The starting design is a 65-residue minibinder that lays two helices across a strand-rich face of its target, an SRPBCC family protein from Actinomycetota.

Target sequence: MIGMAKQPGDPADVVSIRIDAPPEKVWHLVSDLARMGRYSPENRGGWWIKGKPGEAGSWFQGFNRHRWVPWLTHAKVVESRRPYVFAFDVLESRARWTYRLEADGEATVVTETREITKRPPLPSRVISDSGVIGKDRDELMTSGMRATLEAMKAELEA

Starting design: DLREEFIAVSSELFFALLDRYDRGDIDEEALIAEASMMTAGLRGDSLEEQIARMRRELRELRASR

On helix 1, Ile7 rests on target Trp47, Phe14 lies against target Trp59, His74 and Leu91, and Phe15 covers target Ile49, Lys50 and Trp59. On helix 2, Glu28 forms salt bridges with target Arg94 and Lys118, Leu31 and Ile32 meet target Leu91, and Met38, Thr39 and Leu42 reach target Leu72 or Pro70.

All structures and binding outcomes described here are computed predictions, not measurements. Each mutant is compared with the parent sequence, the best design up to that point.

## Mutant 1

With Ser11→Ala in helix 1 and Arg43→His in helix 2, computed binding goes up. Alanine keeps the serine's contact with target Ile49, and its methyl group may suit that nonpolar neighbor better than a hydroxyl. His43 grazes target Trp68, whereas the arginine had no steady partner. Neither mutation is tested alone, and both enter the parent sequence.

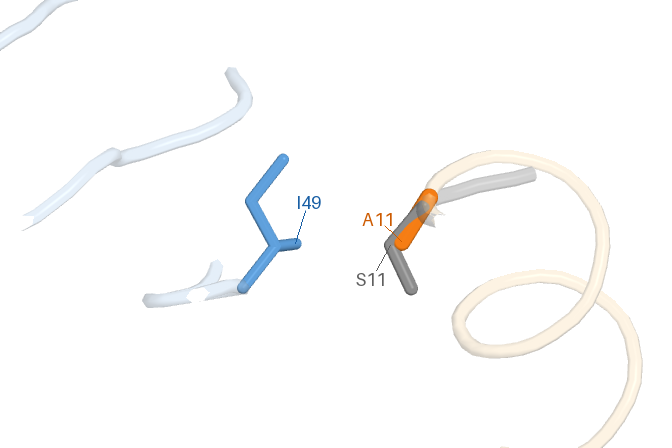
Ser11→Ala beside target Ile49, with the old side chain gray, the new one orange and target residues blue. Only one of the repeated predictions is pictured each time, with dashes for its possible hydrogen bonds; some don't hold up in repeat predictions, and the text doesn't count them.

## Mutant 2

Ile7→Leu, Glu29→Asp, Ser36→Glu and Met38→Tyr have a strongly negative predicted effect. The binder shifts, with Leu7 adding target Phe63 and Asp29 trading target Pro121 for a salt bridge to Arg94. On helix 2, however, position 36 gives up a backbone hydrogen bond to target Leu72 and moves against Glu92, while Tyr38 loses the methionine's hold on Leu72. Releasing that leucine may outweigh the gains. The parent sequence is kept.

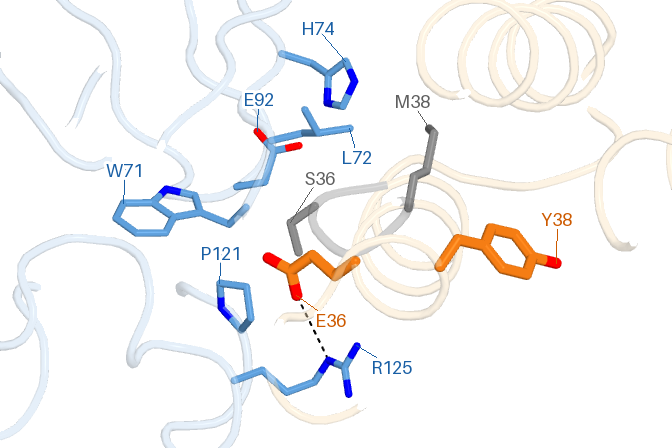
Ser36→Glu and Met38→Tyr, with target Trp71, Leu72, His74 and Glu92.

## Mutant 3

Computed binding falls sharply with Ala11→Asn, Phe14→Glu, Phe15→Tyr and Met38→Gln. Glu14 hydrogen-bonds to target His74 but abandons the ring's packing on Trp59 and Leu91, a nonpolar surface likely to be a poor home for a charge. In the shifted pose, Tyr15 keeps target Ile49 and Lys50 but not Trp59, and Asn11 and Gln38 only brush the target. The mutant is discarded.

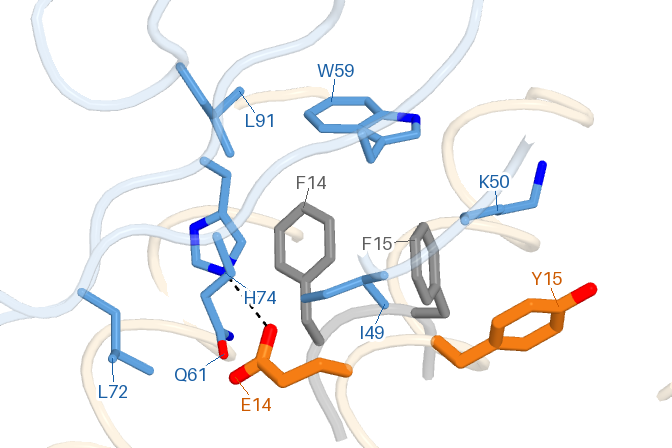
Phe14→Glu and Phe15→Tyr, with target Ile49, Lys50, Trp59, His74 and Leu91.

## Mutant 4

The predicted effect of Ile7→Leu, Ser10→Ala, Leu18→Val and Ile32→Gln is positive. The binder settles into a new position. Along helix 1, Leu7 spans target Trp47 and Phe63, Val18 adds Lys50 to its Trp59 contact, and Ala10 gives up the serine's hydrogen bond to Gln61. Gln32 keeps target Leu91 and Arg94 while exchanging Glu92 for Pro121.

The unmutated Phe14 now also reaches target Ile49, and Asp19 forms a salt bridge with target Lys50, so the benefit may lie in the overall fit. All four mutations are carried forward.

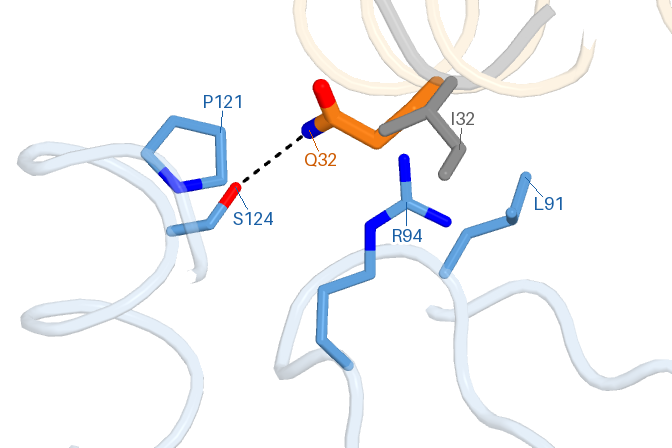
Ile32→Gln near target Leu91, Arg94 and Pro121, with the old binder laid onto the new pose.

## Mutant 5

Phe14→Val and Val18→Met, both in helix 1, send computed binding far down. No reliable bound arrangement emerges, so only the old contacts offer clues. Phe14 joined target Ile49, Trp59, His74 and Leu91, a span that valine is probably too short to cover. Methionine may also crowd target Lys50 and Trp59, where Val18 sat. The parent sequence stands.

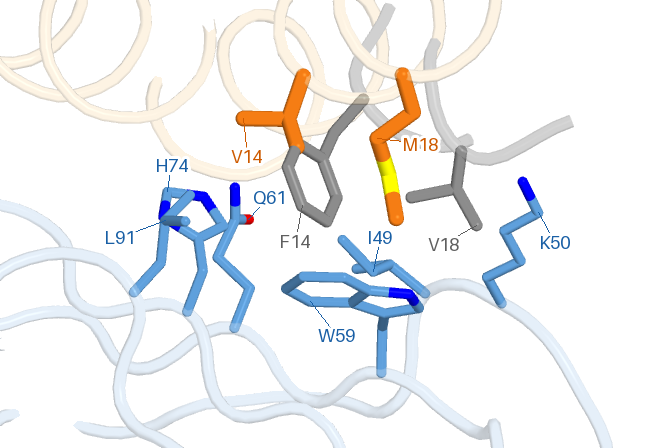
Phe14→Val and Val18→Met, with target Ile49, Lys50, Trp59, His74 and Leu91.

## Mutant 6

Computed binding rises with Phe15→Ser, Val18→Ala, Ser36→Arg and His43→Gln. Ser15 still touches target Ile49 and adds a hydrogen bond to its backbone, while Ala18 keeps Trp59. Both release target Lys50, which binder Asp19 now packs against. Binder Asp22 gains a hydrogen bond to target Trp59 and a salt bridge to Lys76, suggesting that smaller side chains let this end of helix 1 nestle closer.

On helix 2, Gln43 preserves the histidine's hydrogen bond to the backbone of target Pro70, and position 36 has no steady partner before or after. This mutant becomes the parent sequence.

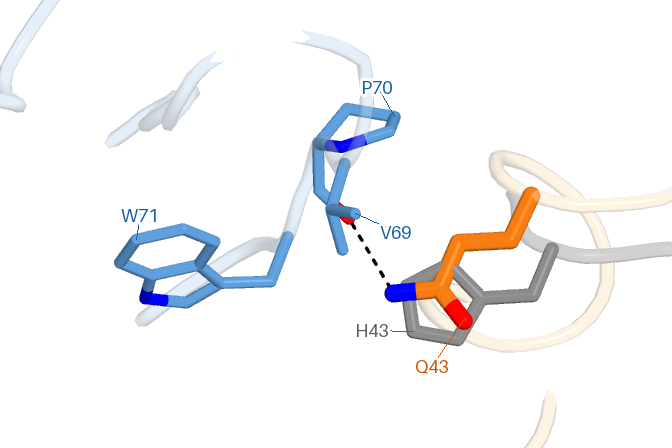
His43→Gln beside target Val69, Pro70 and Trp71.

## Mutant 7

For Asp22→Met and Glu28→Tyr, the predicted effect is strongly negative, and the binder cannot be placed with confidence. Each helix loses an acid. Asp22 paired with target Lys50 and Lys76, and Glu28 with target Arg94 and Lys118. Neutral side chains cannot form these salt bridges, a likely cause of the decline, though the two losses cannot be separated. Neither mutation is kept.

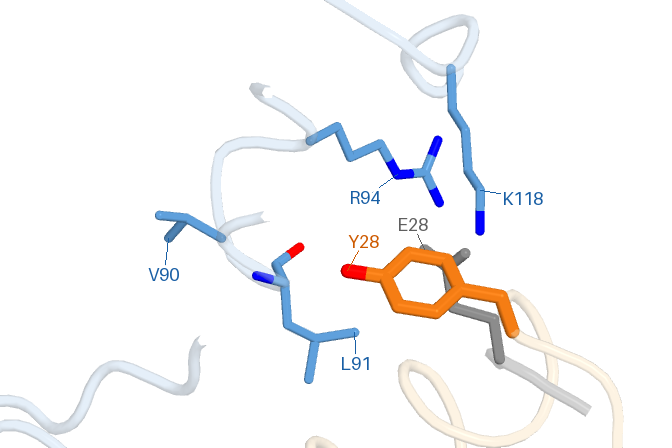
Glu28→Tyr near target Leu91, Arg94 and Lys118, with the mutant laid onto the earlier pose.

## Mutant 8

Ala11→Ile, Phe14→Gln, Ala18→Pro and Leu31→Lys lower computed binding greatly. The binder slides, bringing Ile11 onto target Trp47 and Leu72 and Pro18 onto Ile49, Lys50 and Trp59. Gln14 touches target Leu72 and His74, and Lys31 lies against Arg94, so both positions leave Trp59 and Leu91. This probably dismantles the nonpolar center of the interface, and proline may distort helix 1 as well. The parent sequence is unchanged.

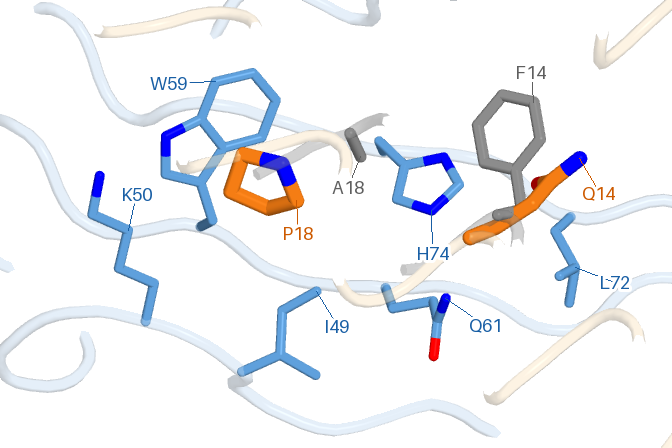
Phe14→Gln and Ala18→Pro near target Ile49, Trp59 and His74, with the old binder laid onto the new pose.

## Mutant 9

A large drop in computed binding follows Ser15→Phe, Tyr21→Phe, Asp22→Trp and Met38→Thr. The placement becomes uncertain. Before mutation, Tyr21 lay on target Trp59 and Met38 on Leu72, while Ser15 bonded to the Ile49 backbone and Asp22 to Lys50, Trp59 and Lys76. Phenylalanine was tolerated at position 15 in earlier parent sequences, so burying those lysines under an uncharged tryptophan is perhaps the greater problem. The mutations are dropped.

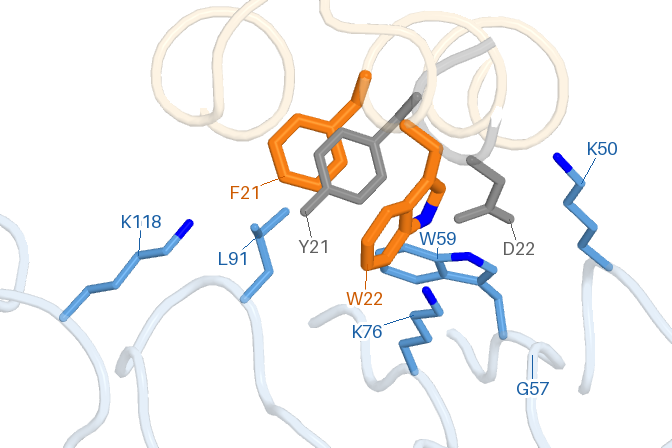
Asp22→Trp and Tyr21→Phe, with target Lys50, Trp59 and Lys76.

## Mutant 10

Phe14→Gln, Ala18→Tyr, Gln32→Arg and Thr39→Trp are strongly negative for predicted binding. No dependable complex is obtained. Helix 1 again loses its central ring, and tyrosine may be too large for Ala18's place against target Trp59. On helix 2, the replaced Gln32 and Thr39 had hydrogen-bonded to the target backbone at Leu91 and Leu72, respectively. Any of these changes could contribute, and none is retained.

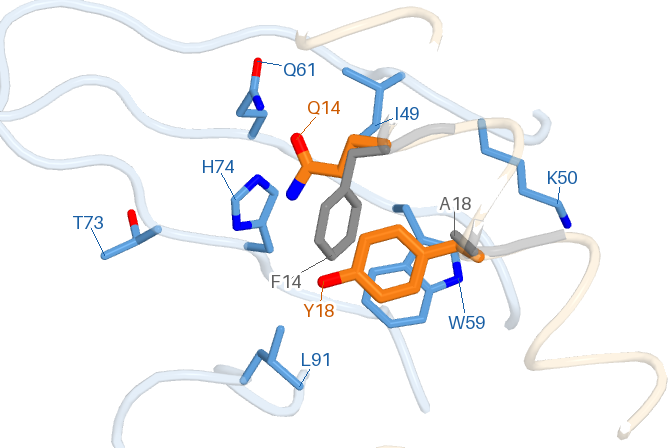
Phe14→Gln and Ala18→Tyr near target Ile49, Trp59, His74 and Leu91, with the mutant laid onto the earlier pose.

## Mutant 11

With Arg3→Gln, Leu7→Ala, Asp22→Pro and Glu28→Asn, computed binding goes down steeply. The binder's position is unresolved. Removing Arg3 should ease repulsion from target Arg65, but alanine probably falls short of Leu7's partner, target Trp47. The acids that faced the target's lysines and Arg94 are also gone, and proline could disturb helix 1. The parent sequence remains in place.

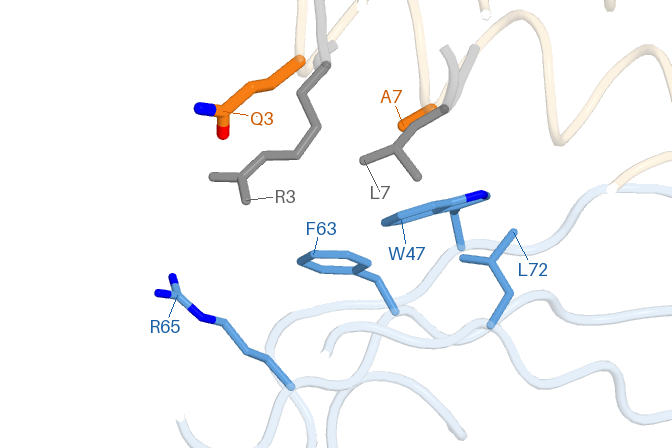
Arg3→Gln and Leu7→Ala near target Trp47, Phe63 and Arg65, with the mutant laid onto the earlier pose.

## Mutant 12

The helix 2 pair Leu31→Met and Leu42→Ala has a large negative predicted effect. Met31 keeps the leucine's contacts with target Trp59 and Leu91. Ala42, by contrast, loses the whole cluster of target Phe63, Pro70, Trp71 and Leu72, making the emptied space a plausible cause. Methionine may not be harmless, though, since binder Phe14 also slips off target Ile49 and Trp59. The pair is set aside.

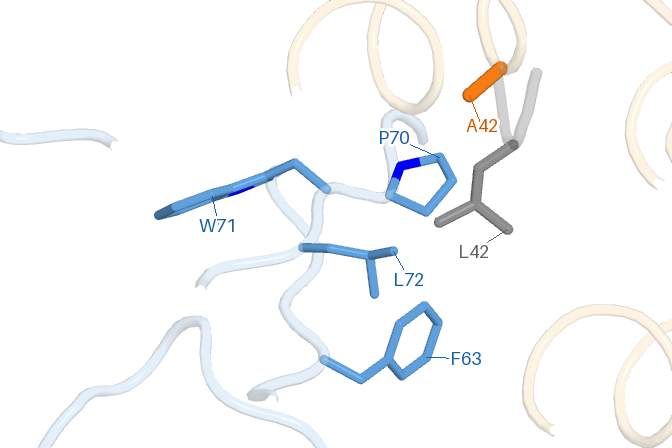
Leu42→Ala, with target Phe63, Pro70, Trp71 and Leu72.

## Mutant 13

Ala10→Leu, Phe14→Ser, Met38→Phe and Gln43→Val bring computed binding well below that of the parent sequence, which is retained. Leu10 makes fuller contact with target Leu72, but Ser14 offers only a hydrogen bond to Gln61 in place of the ring's broad packing. Phe38 leaves target Leu72, Val43 leaves Pro70, and binder Thr39 loses its hold on Trp71 and Leu72. Both helices appear to loosen.

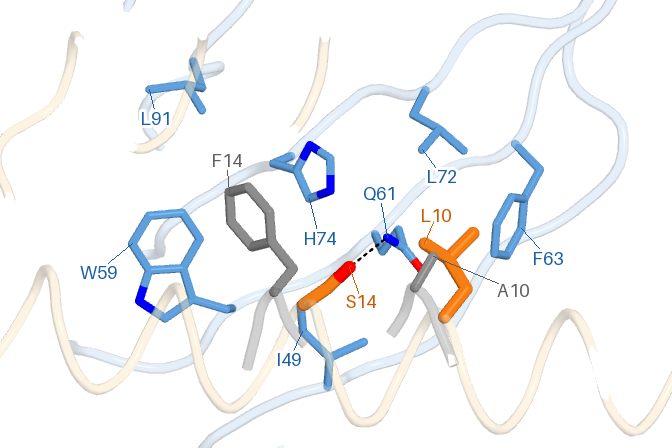
Phe14→Ser and Ala10→Leu, with target Ile49, Trp59, Gln61, Leu72, His74 and Leu91.

## Mutant 14

Computed binding goes down with Ser15→Gly, Asp19→Ser, Gln32→Phe and Ala35→Val. On helix 2, Phe32 moves onto target Glu92 and Pro121, and Val35 presses more fully against His74 and Glu92. The cost is polar. Gly15 and Phe32 lose the hydrogen bonds to the target backbone at Ile49 and Leu91, and Ser19 touches Lys50 without a salt bridge. The added packing apparently fails to compensate, so the parent sequence stays.

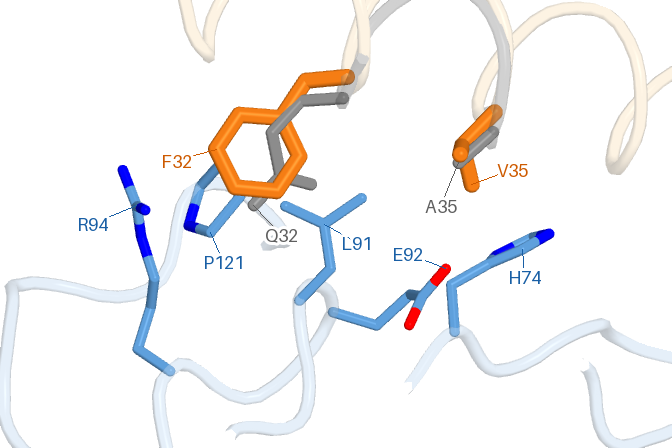
Gln32→Phe and Ala35→Val, with target His74, Leu91, Glu92 and Pro121.

## Mutant 15

The predicted effect is markedly negative for Leu7→Ile, Ala10→Phe, Leu31→Met and Met38→Thr. Phe10 packs against target Gln61 and Leu72, and Met31 keeps Trp59 and Leu91, but Ile7 loses Trp47 and Thr38 loses Leu72. Isoleucine reached Trp47 in the starting design, so its failure here probably depends on its surroundings. As in the other Met31 mutant, binder Phe14 leaves target Trp59. Nothing is carried forward.

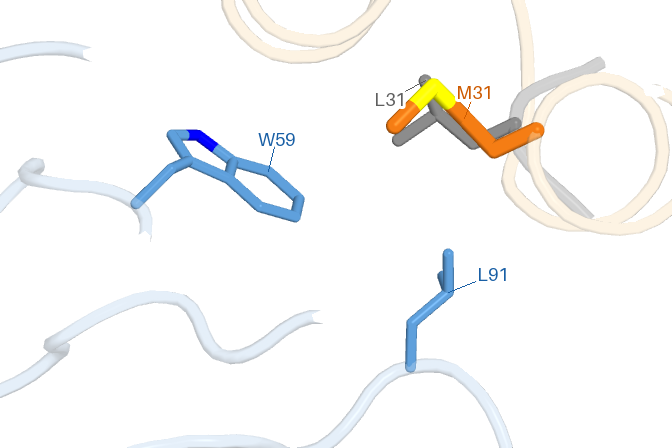
Leu31→Met, with target Trp59 and Leu91.

## Mutant 16

Leu7→Asp, Ser15→Trp, Asp19→Asn and Glu28→Arg cause computed binding to plunge. With no trustworthy arrangement to inspect, the former contacts suggest several mismatches. Asp7 puts a charge where leucine met target Trp47, Trp15 adds bulk where serine bonded to Ile49, and Asn19 cannot form the salt bridge with Lys50. Arg28 would face the like charges of target Arg94 and Lys118. The parent sequence is kept.

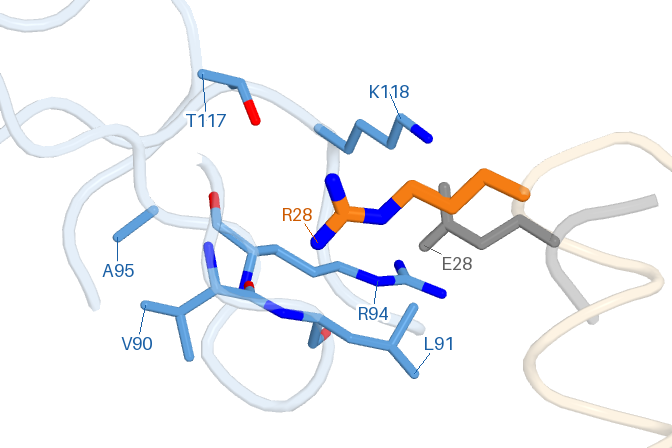
Glu28→Arg near target Leu91, Arg94 and Lys118, with the mutant laid onto the earlier pose.

## Mutant 17

Computed binding is much lower with Asp19→Asn, Glu28→Ala, Ala35→Leu and Thr39→Asn. On helix 2, Asn39 preserves the threonine's contacts with target Trp71 and Leu72, and Leu35 packs more fully on His74 and Glu92. Asn19, however, lies on target Lys50 without pairing charges, and Ala28 loses Leu91, Arg94 and Lys118. The missing salt bridges are the likeliest explanation. This mutant is also discarded.

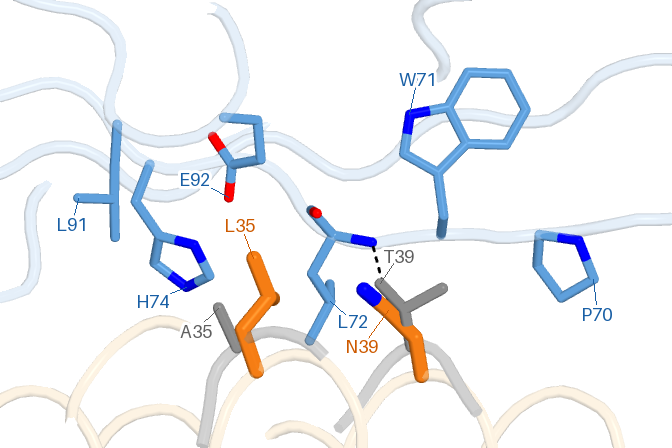
Thr39→Asn and Ala35→Leu, with target Trp71, Leu72, His74 and Glu92.

## The final design

The best design overall is mutant 6, which also carries the mutations of mutants 1 and 4, except where it replaces them at positions 18 and 43. Its predicted binding is far better than that of the starting design, and its interface is modelled with confidence.

Final sequence: DLREEFLAVAAELFSALADRYDRGDIDEEALQAEARMMTAGLQGDSLEEQIARMRRELRELRASR

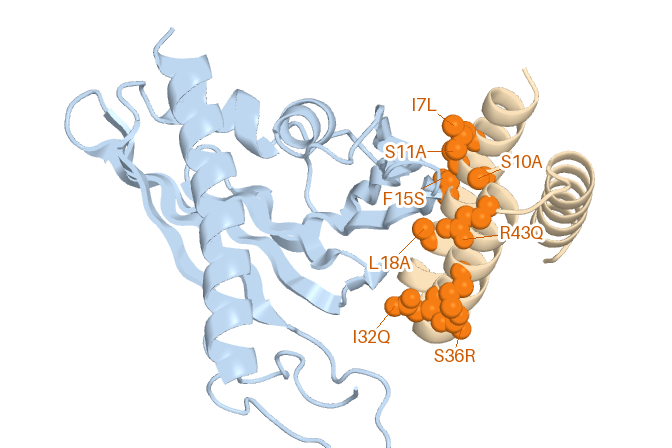
The final complex, with the target pale blue, the binder pale orange and side chains that differ from the start as orange spheres.

## What the target asks of a binder

Because the mutations came in groups, preferences at single positions are inferences. The predictions favor a nonpolar center, with binder Phe14 across target Ile49, Trp59, His74 and Leu91, supported by Leu31 and Tyr21. Further out, they favor Leu7 on target Trp47, Met38 on Leu72, and Leu42 among Phe63, Pro70, Trp71 and Leu72.

The target's positive charges call for acids, with binder Asp19 and Asp22 at Lys50, Asp22 also at Lys76, and Glu28 at Arg94 and Lys118. Polar side chains suit binder positions 15, 32, 39 and 43, which hydrogen-bond to the target backbone, and small residues at 15 and 18 appear to help helix 1 sit close.

The predictions argue against replacing Phe14 with a smaller or polar residue, shortening Leu42, exchanging Met38, and neutralizing or reversing the acids. Extra bulk at positions 10 or 35 adds contacts, but in none of the tested combinations does it make up for what is lost elsewhere.